The target was the sulfurtransferase complex subunit TusB from Gammaproteobacteria.

Target sequence: MTGRVHVLSKAPDHPRHQRCLTMLGPGDTLVLTATALKRLAHREPLDGVQAGRILALTEAPENLTLPPGCTAITHAAFVEQVLTAHQPVFW

Starting nanobody, numbered sequentially: QVQLQESGGGLVQPGGSLRLSCAASGDVDDIYMIGWYRQSPGKQRELVATISEDGYTYHVYSVKGRFTISRENAKNAWYLQMNSLKPEDTGVYYCHARIEGSDSSWGQGTQVTVSS

Predicted starting complex, target first:
């Protein structure tokens, strides 16, 4: 029942990137850093991801086109809203 | 395992400055985020400032503009520069590391006392 926050900082070609994505469930929140977002601005960056909420860490959301279901969050908002309410897993 | 050791606390008059240091040892490459927390007598430990592995910083409203968290690039050390100190800043200051996975580490704390 209790969802986890997963912070993914590995690029798509890193083994832990795909491992993280396969471990997600519908109650989980996925937070993607800039490195994890590299090469994701394509057709199928988040295909099959089961997380109920997907957040992209960026300080310049106006310069970033995000896939459907992915929302931008600044570092300050991430600290205030996510880290204070959850104990995340860092990948 | 990551071990943290704080230093630089002390007694200072209102308006004064202190620089806290946090030195890390052990599996330091596993550190994803460093934070400074403080605990006043009779209160819960509260966040003061954080710095991410990418260098982005966050400071809580009550210290913004007076405190600055930073990292020493060539060392496994982090700092909290505290300026314009007030009696309300009195407390034990702890360094905290968020580590790969869901693990974390706390230092032993360093006392900061702001008094006339």
């Amino acid at each position: 029942m209790t969802g986890r926050v997963h912070v993914l900082s590995k690029a798509p070609d890193h083994p832990r990137h795909q491992r993280c994505l396969t471990m997600l469930g519908p109650g989980d929140t996925l937070v993607l850093t800039a490195t994890a977002l590299k090469r994701l601005a394509h057709r199928e960056p988040l295909d099959g991801v089961q997380a109920g909420r997907i957040l992209a860490l960026t300080e310049a959301p106006e310069n970033l086109t995000l896939p459907p279901g992915c929302t931008a969050i600044t570092h300050a908002a991430f600290v205030e809203q996510v880290l204070t309410a959850h104990q995340p897993v860092f990948w | 395992q990551v071990q943290l050791q704080e230093s630089g606390g002390g007694l200072v008059q209102p308006g004064g400055s202190l620089r806290l240091s946090c030195a890390a040892s052990g599996d330091v490459d596993d550190i994803y985020m460093i934070g400074w927390y403080r605990q006043s007598p009779g209160k819960q430990r509260e966040l003061v400032a954080t710095i991410s592995e990418d260098g982005y910083t966050y400071h809580v409203y009550s210290v913004k503009g007076r405190f600055t968290i930073s990292r020493e690039n060539a060392k496994n050390a982090w700092y909290l520069q505290m300026n314009s100190l007030k009696p309300e800043d009195t407390g034990v200051y702890y360094c905290h590391a968020r580590i790969e996975g869901s693990d974390s580490s706390w230092g032993q704390g360093t006392q900061v006392t702001v008094s006339s």

All structures and binding outcomes described here were computed, not measured.

## Step 1: positions 98 and 101

Predicted binding after editing arginine 98 to tyrosine and glycine 101 to leucine, both in CDR3, improved. Tyr98, like the arginine, lay against target Leu83 and Phe90. Leu101 kept the backbone hydrogen bond to target Phe90 and added packing on target Arg16 and Trp91, plausibly outweighing a lost hydrogen bond between binder Ser102 and target Gln87. This variant became the template for further edits.

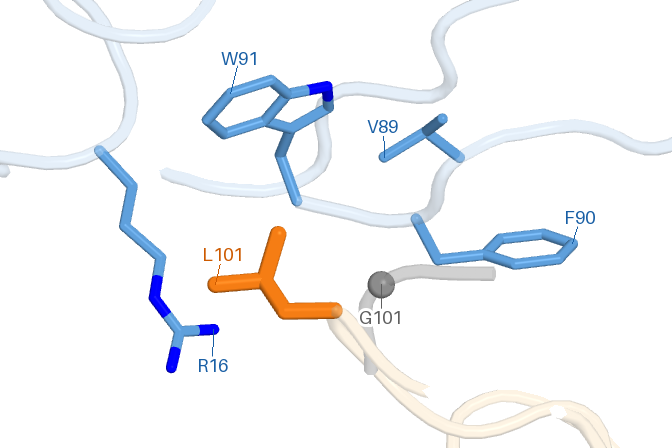
Glycine 101 to leucine, with the old residue gray, the new orange, and target Arg16, Val89, Phe90 and Trp91 blue. These views use one predicted model apiece and draw its polar contacts as dashes; the text follows the consensus of the predictions, so the two can differ.

## Step 2: positions 58 and 98

Editing tyrosine 58 to serine and tyrosine 98 to valine seemed strongly unfavorable to predicted binding. No reliable pose emerged. In the template, Tyr58 of CDR2 covered target Ala76, Val79 and Glu80 and hydrogen-bonded to the glutamate; serine is probably too short to do both.

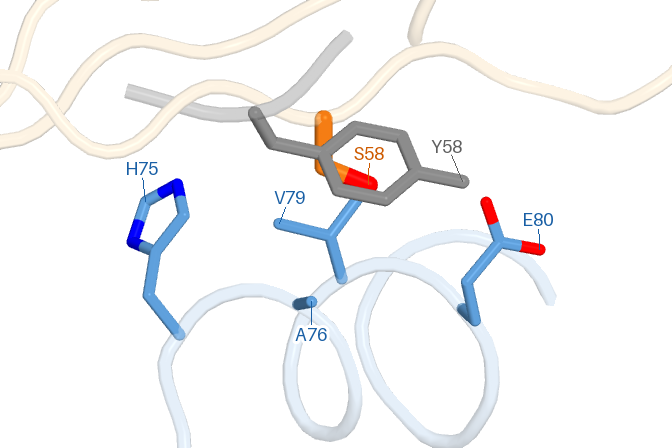
Tyrosine 58 to serine, beside target Ala76, Val79 and Glu80.

## Step 3: positions 98 and 101

The variant with tyrosine 98 to tryptophan and leucine 101 to tyrosine was predicted to bind about as well as the template. Trp98 kept the same partners. Tyr101 added a hydrogen bond to target Arg16 and packing on target Val89, but binder Glu100 lost its salt bridge to target Lys10, perhaps cancelling the gain. Neither edit was kept.

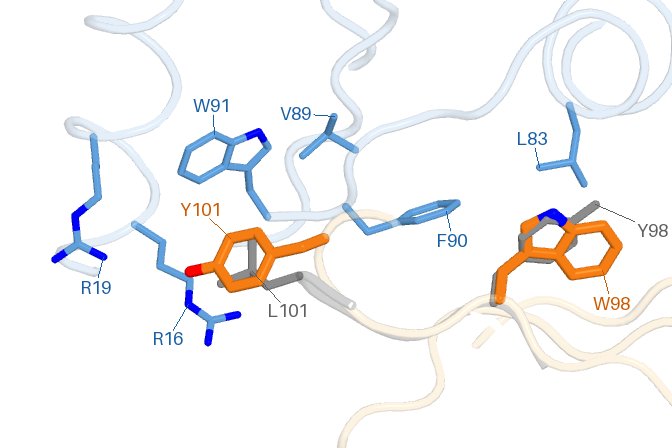
Leucine 101 to tyrosine and tyrosine 98 to tryptophan, near target Arg16, Leu83 and Phe90.

## Step 4: positions 58 and 98

Carrying tyrosine 58 to proline and tyrosine 98 to arginine, the binder was predicted to be far weaker than the template. The pose shifted, although Arg98 retained both partners. Pro58 touched target His75, Ala76 and Val79 but, lacking a hydrogen-bond donor, no longer engaged target Glu80.

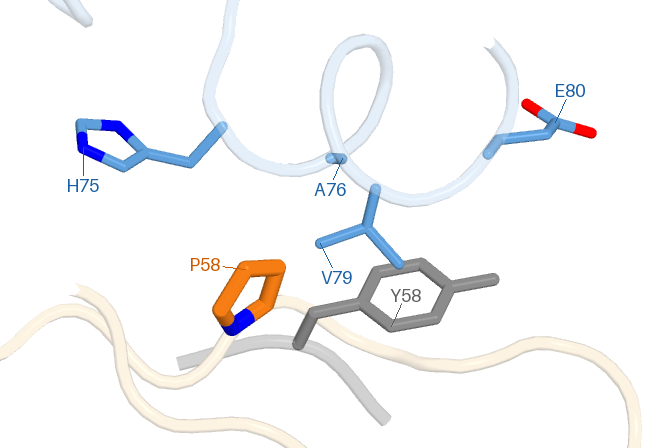
Tyrosine 58 to proline, beside target His75, Ala76, Val79 and Glu80.

## Step 5: positions 32, 58 and 101

The computed affinity conferred by tyrosine 32 to leucine, tyrosine 58 to glutamate and leucine 101 to glutamine trailed the template's badly. The binder could not be placed with confidence. The edits removed the CDR1 ring that had rested on target Val7 and Phe90, made a greasy contact polar, and may have set like charges together at target Glu80.

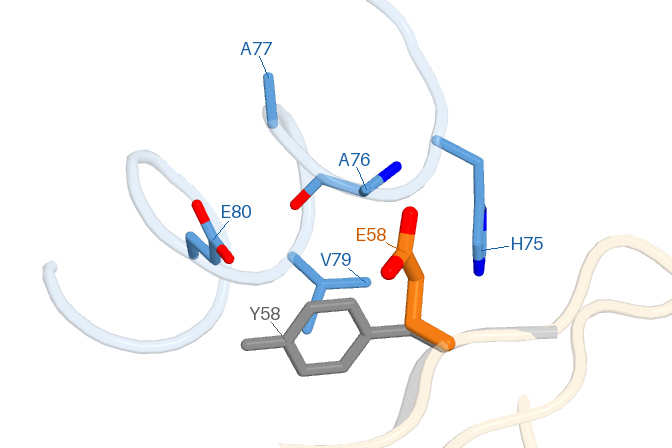
Tyrosine 58 to glutamate, overlaid on the template's pose near target Val79 and Glu80.

## Step 6: positions 32 and 98

For predicted binding, editing tyrosine 32 to leucine and tyrosine 98 to valine was highly detrimental. The pose was again uncertain. Both rings had lain against target Phe90, and two smaller aliphatic side chains may have left it poorly covered.

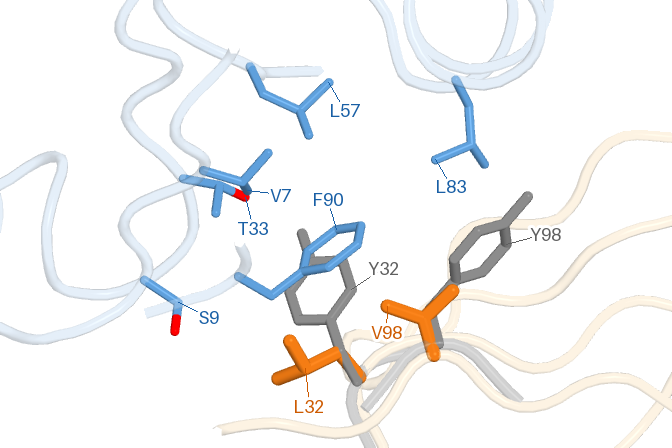
Tyrosine 32 to leucine and tyrosine 98 to valine, overlaid on the template's pose near target Val7, Leu83 and Phe90.

## Step 7: positions 50 and 58

Modelled binding after editing threonine 50 to asparagine and tyrosine 58 to leucine was reduced. Asn50 packed on target Val79, which threonine had only grazed, but Leu58 lost target Ala76 and Glu80. The binder moved, trading contacts elsewhere. Hydrophobicity alone apparently could not replace the tyrosine.

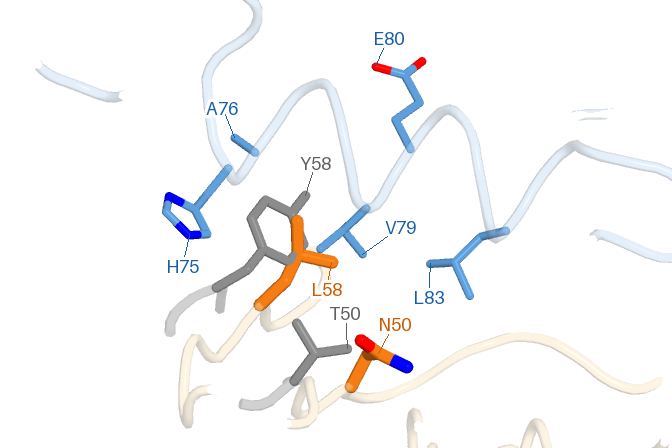
Tyrosine 58 to leucine and threonine 50 to asparagine, around target Ala76, Val79 and Glu80.

## Step 8: positions 98 and 100

Editing tyrosine 98 to phenylalanine and glutamate 100 to aspartate appeared very unfavorable to computed binding. Phe98 still met target Leu83 and Phe90, and Asp100 preserved the salt bridges to target Lys10 and Arg16. The contacts did not explain the loss.

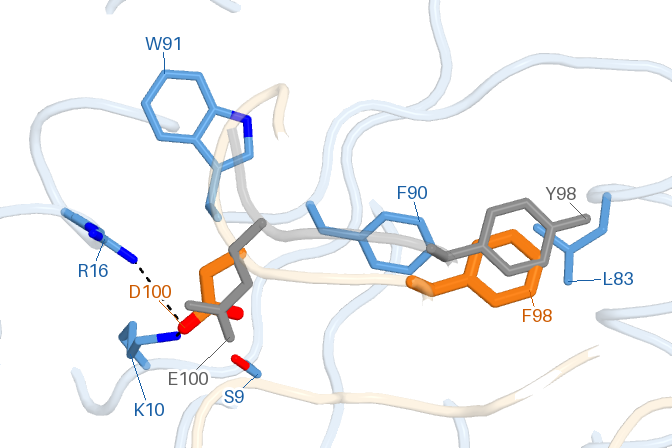
Glutamate 100 to aspartate and tyrosine 98 to phenylalanine, near target Lys10, Arg16, Leu83 and Phe90.

## Step 9: positions 56 and 58

The variant with tyrosine 56 to phenylalanine and tyrosine 58 to serine was expected to bind worse. Ser58 made no lasting contact. In a shifted pose, Phe56 left target Glu59, stayed on target His75 and took over target Ala76 and Val79, perhaps partly replacing the missing ring.

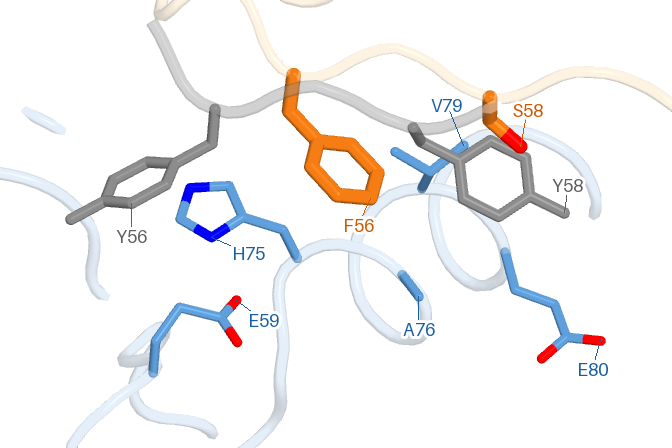
Tyrosine 56 to phenylalanine and tyrosine 58 to serine, beside target His75, Ala76 and Val79.

## Step 10: positions 58 and 98

With tyrosine 58 to glutamine and tyrosine 98 to methionine, the binder was predicted to be much weaker. No dependable pose was found. Glutamine can donate a hydrogen bond, but offers no flat ring to lay across target Ala76 and Val79. The template was retained.

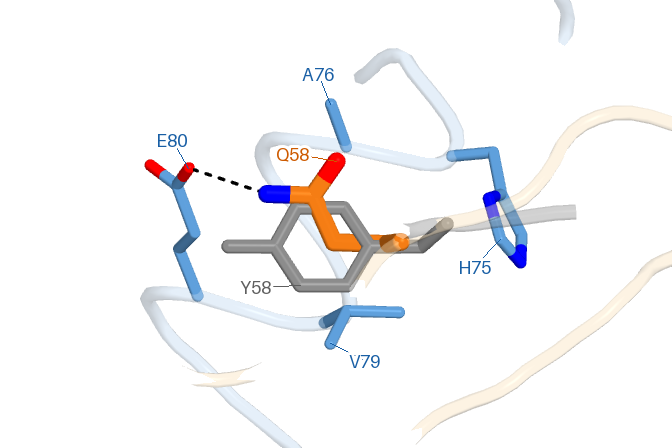
Tyrosine 58 to glutamine, beside target Ala76, Val79 and Glu80.

## Step 11: positions 98 and 99

The predicted affinity conferred by tyrosine 98 to asparagine and isoleucine 99 to valine roughly equalled the template's. Asn98 kept target Phe90 but lost target Leu83, while Val99, like isoleucine, merely brushed target Phe90. Position 98 therefore seemed not to require a ring, casting more suspicion on the accompanying edits in earlier losses. Neither edit was kept.

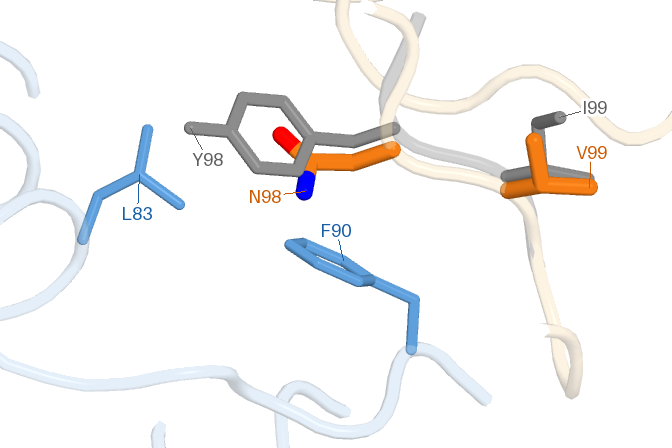
Tyrosine 98 to asparagine and isoleucine 99 to valine, near target Leu83 and Phe90.

## Step 12: positions 33 and 100

For modelled binding, editing methionine 33 to tyrosine and glutamate 100 to tyrosine was greatly beneficial. Met33 in CDR1 had touched target His75 and Leu83; Tyr33 kept both, added target Phe78 and Phe90, and hydrogen-bonded to the histidine. Tyr100 exchanged the glutamate's salt bridges for packing on target Arg16 and Trp91 and a hydrogen bond to target Arg19.

Binder Asp30 now paired with target Arg16, and binder Tyr32 hydrogen-bonded to target Lys10 and Arg16. The rings thus appeared to extend the packing while neighbors satisfied the target's charges, though neither edit could be credited alone. This became the template.

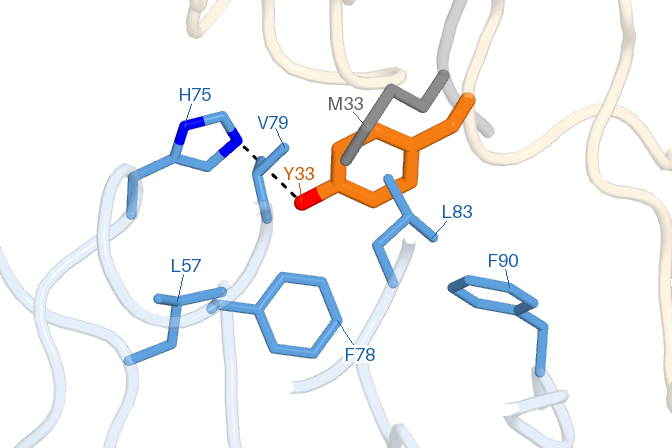
Methionine 33 to tyrosine, among target His75, Phe78, Leu83 and Phe90.

## Step 13: positions 32, 57 and 101

Predicted binding after editing tyrosine 32 to methionine, threonine 57 to serine and leucine 101 to valine fell sharply. Met32 retained only target Phe90, losing the packing on target Trp91 and hydrogen bonds to that residue's backbone and to target Lys10 and Arg16. Val101 lost target Val89, and position 57 remained peripheral. The dismantled network around position 32 was the likeliest cause.

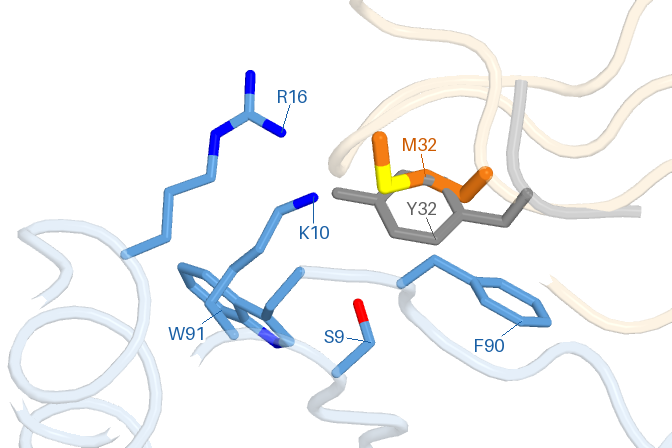
Tyrosine 32 to methionine, near target Lys10, Arg16, Phe90 and Trp91.

## Step 14: positions 56 and 57

Editing tyrosine 56 to alanine and threonine 57 to aspartate seemed inconsequential for predicted binding. Ala56 lost target Glu59 but still touched target His75, to which the backbone of Asp57 now hydrogen-bonded. Binder Thr50 also settled on target Val79. The ring at 56 appeared dispensable, but the template was left unchanged.

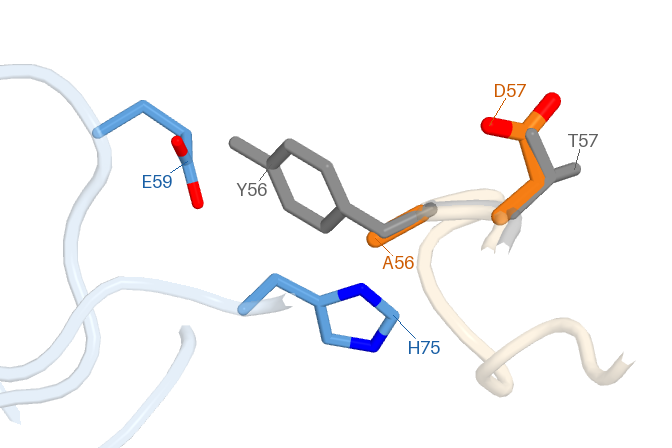
Tyrosine 56 to alanine and threonine 57 to aspartate, beside target Glu59 and His75.

## Step 15: positions 53, 56 and 57

The variant with glutamate 53 to arginine, tyrosine 56 to alanine and threonine 57 to aspartate was predicted to bind better. It differed from the previous variant only by Arg53 in CDR2, implicating that edit. Its contacts did not explain the gain, since it gave up a hydrogen bond to target Ser9 and brought positive charge near target Lys10. A new hydrogen bond from binder Tyr98 to the backbone of target Leu83 may have helped. All three edits entered the template.

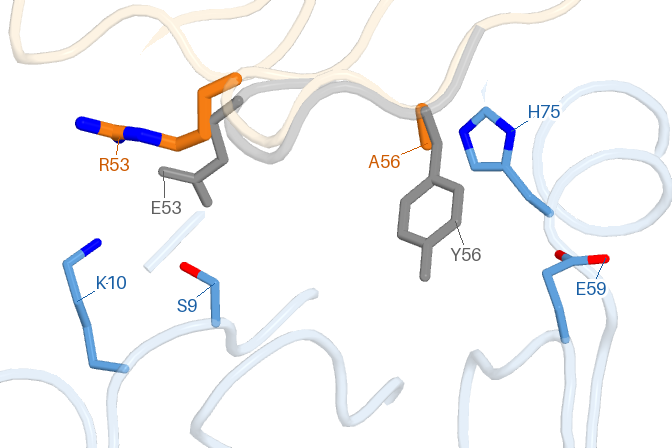
Tyrosine 56 to alanine and glutamate 53 to arginine, near target Ser9, Lys10 and His75.

## Step 16: positions 32 and 100

Carrying tyrosine 32 to leucine and tyrosine 100 to glutamine, the binder was expected to be far weaker. Leu32, with no polar tip, kept only target Phe90. Gln100 packed on target Trp91 and hydrogen-bonded to its backbone but left target Arg16, which also lost its salt bridge to binder Asp30. New packing of binder Leu101 on that arginine apparently could not compensate.

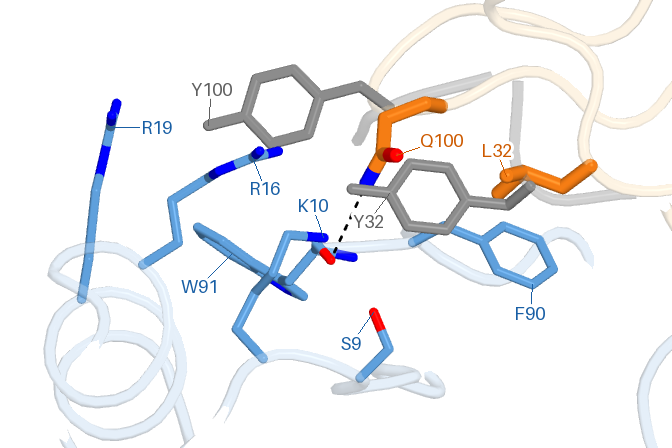
Tyrosine 100 to glutamine and tyrosine 32 to leucine, near target Arg16, Phe90 and Trp91.

## Step 17: positions 32 and 58

The modelled affinity conferred by tyrosine 32 to aspartate and tyrosine 58 to leucine fell far short of the template's. No convincing pose was obtained. Aspartate might have suited target Lys10 and Arg16 in charge, but neither replacement could offer tyrosine's combination of broad packing and hydrogen bonding.

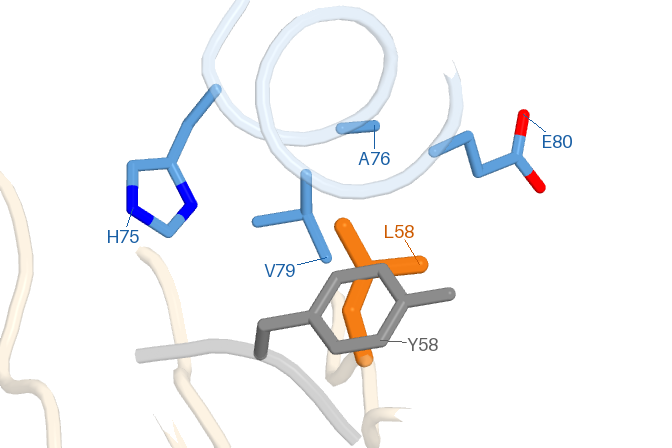
Tyrosine 58 to leucine, beside target Ala76, Val79 and Glu80.

## What the predictions favored

The best design came from step 15 and retained the edits of steps 1 and 12. It was predicted to bind far better than the starting nanobody, through a confidently modelled interface.

Final sequence: QVQLQESGGGLVQPGGSLRLSCAASGDVDDIYYIGWYRQSPGKQRELVATISRDGADYHVYSVKGRFTISRENAKNAWYLQMNSLKPEDTGVYYCHAYIYLSDSSWGQGTQVTVSS

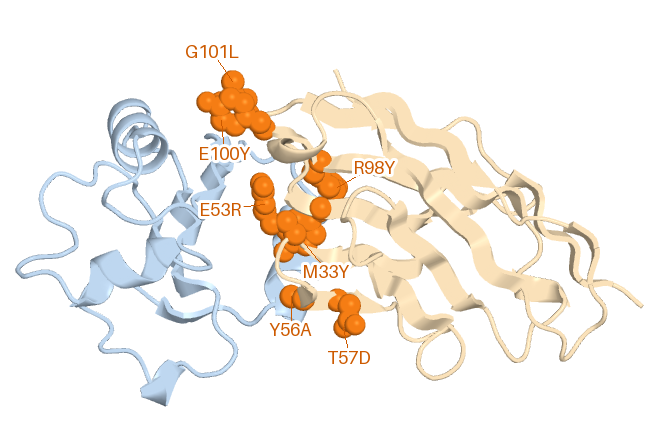
The final complex, with the target pale blue, the binder pale orange and side chains that differ from the start as orange spheres.

The predictions favored aromatic side chains with polar tips. Binder Tyr32 linked target Phe90 and Trp91 to the basic Lys10 and Arg16, while binder Tyr58 spanned the target's helical Ala76, Val79 and Glu80. Every variant replacing either tyrosine was predicted to bind worse, although each carried other edits too.

Also favored, as a pair, were binder Tyr33, between target His75, Phe78, Leu83 and Phe90, and binder Tyr100, against target Arg16 and Trp91. Binder position 101 suited leucine or tyrosine, its backbone bonded to target Phe90, and binder Asp30 supplied a countercharge to target Arg16. Binder positions 56 and 98 could tolerate smaller residues, and arginine was preferred to glutamate at 53 for unclear reasons.

The predictions argued chiefly against trading the tyrosines at 32 and 58 for aliphatic, small polar or acidic side chains, which supply only part of what these target surfaces appeared to need.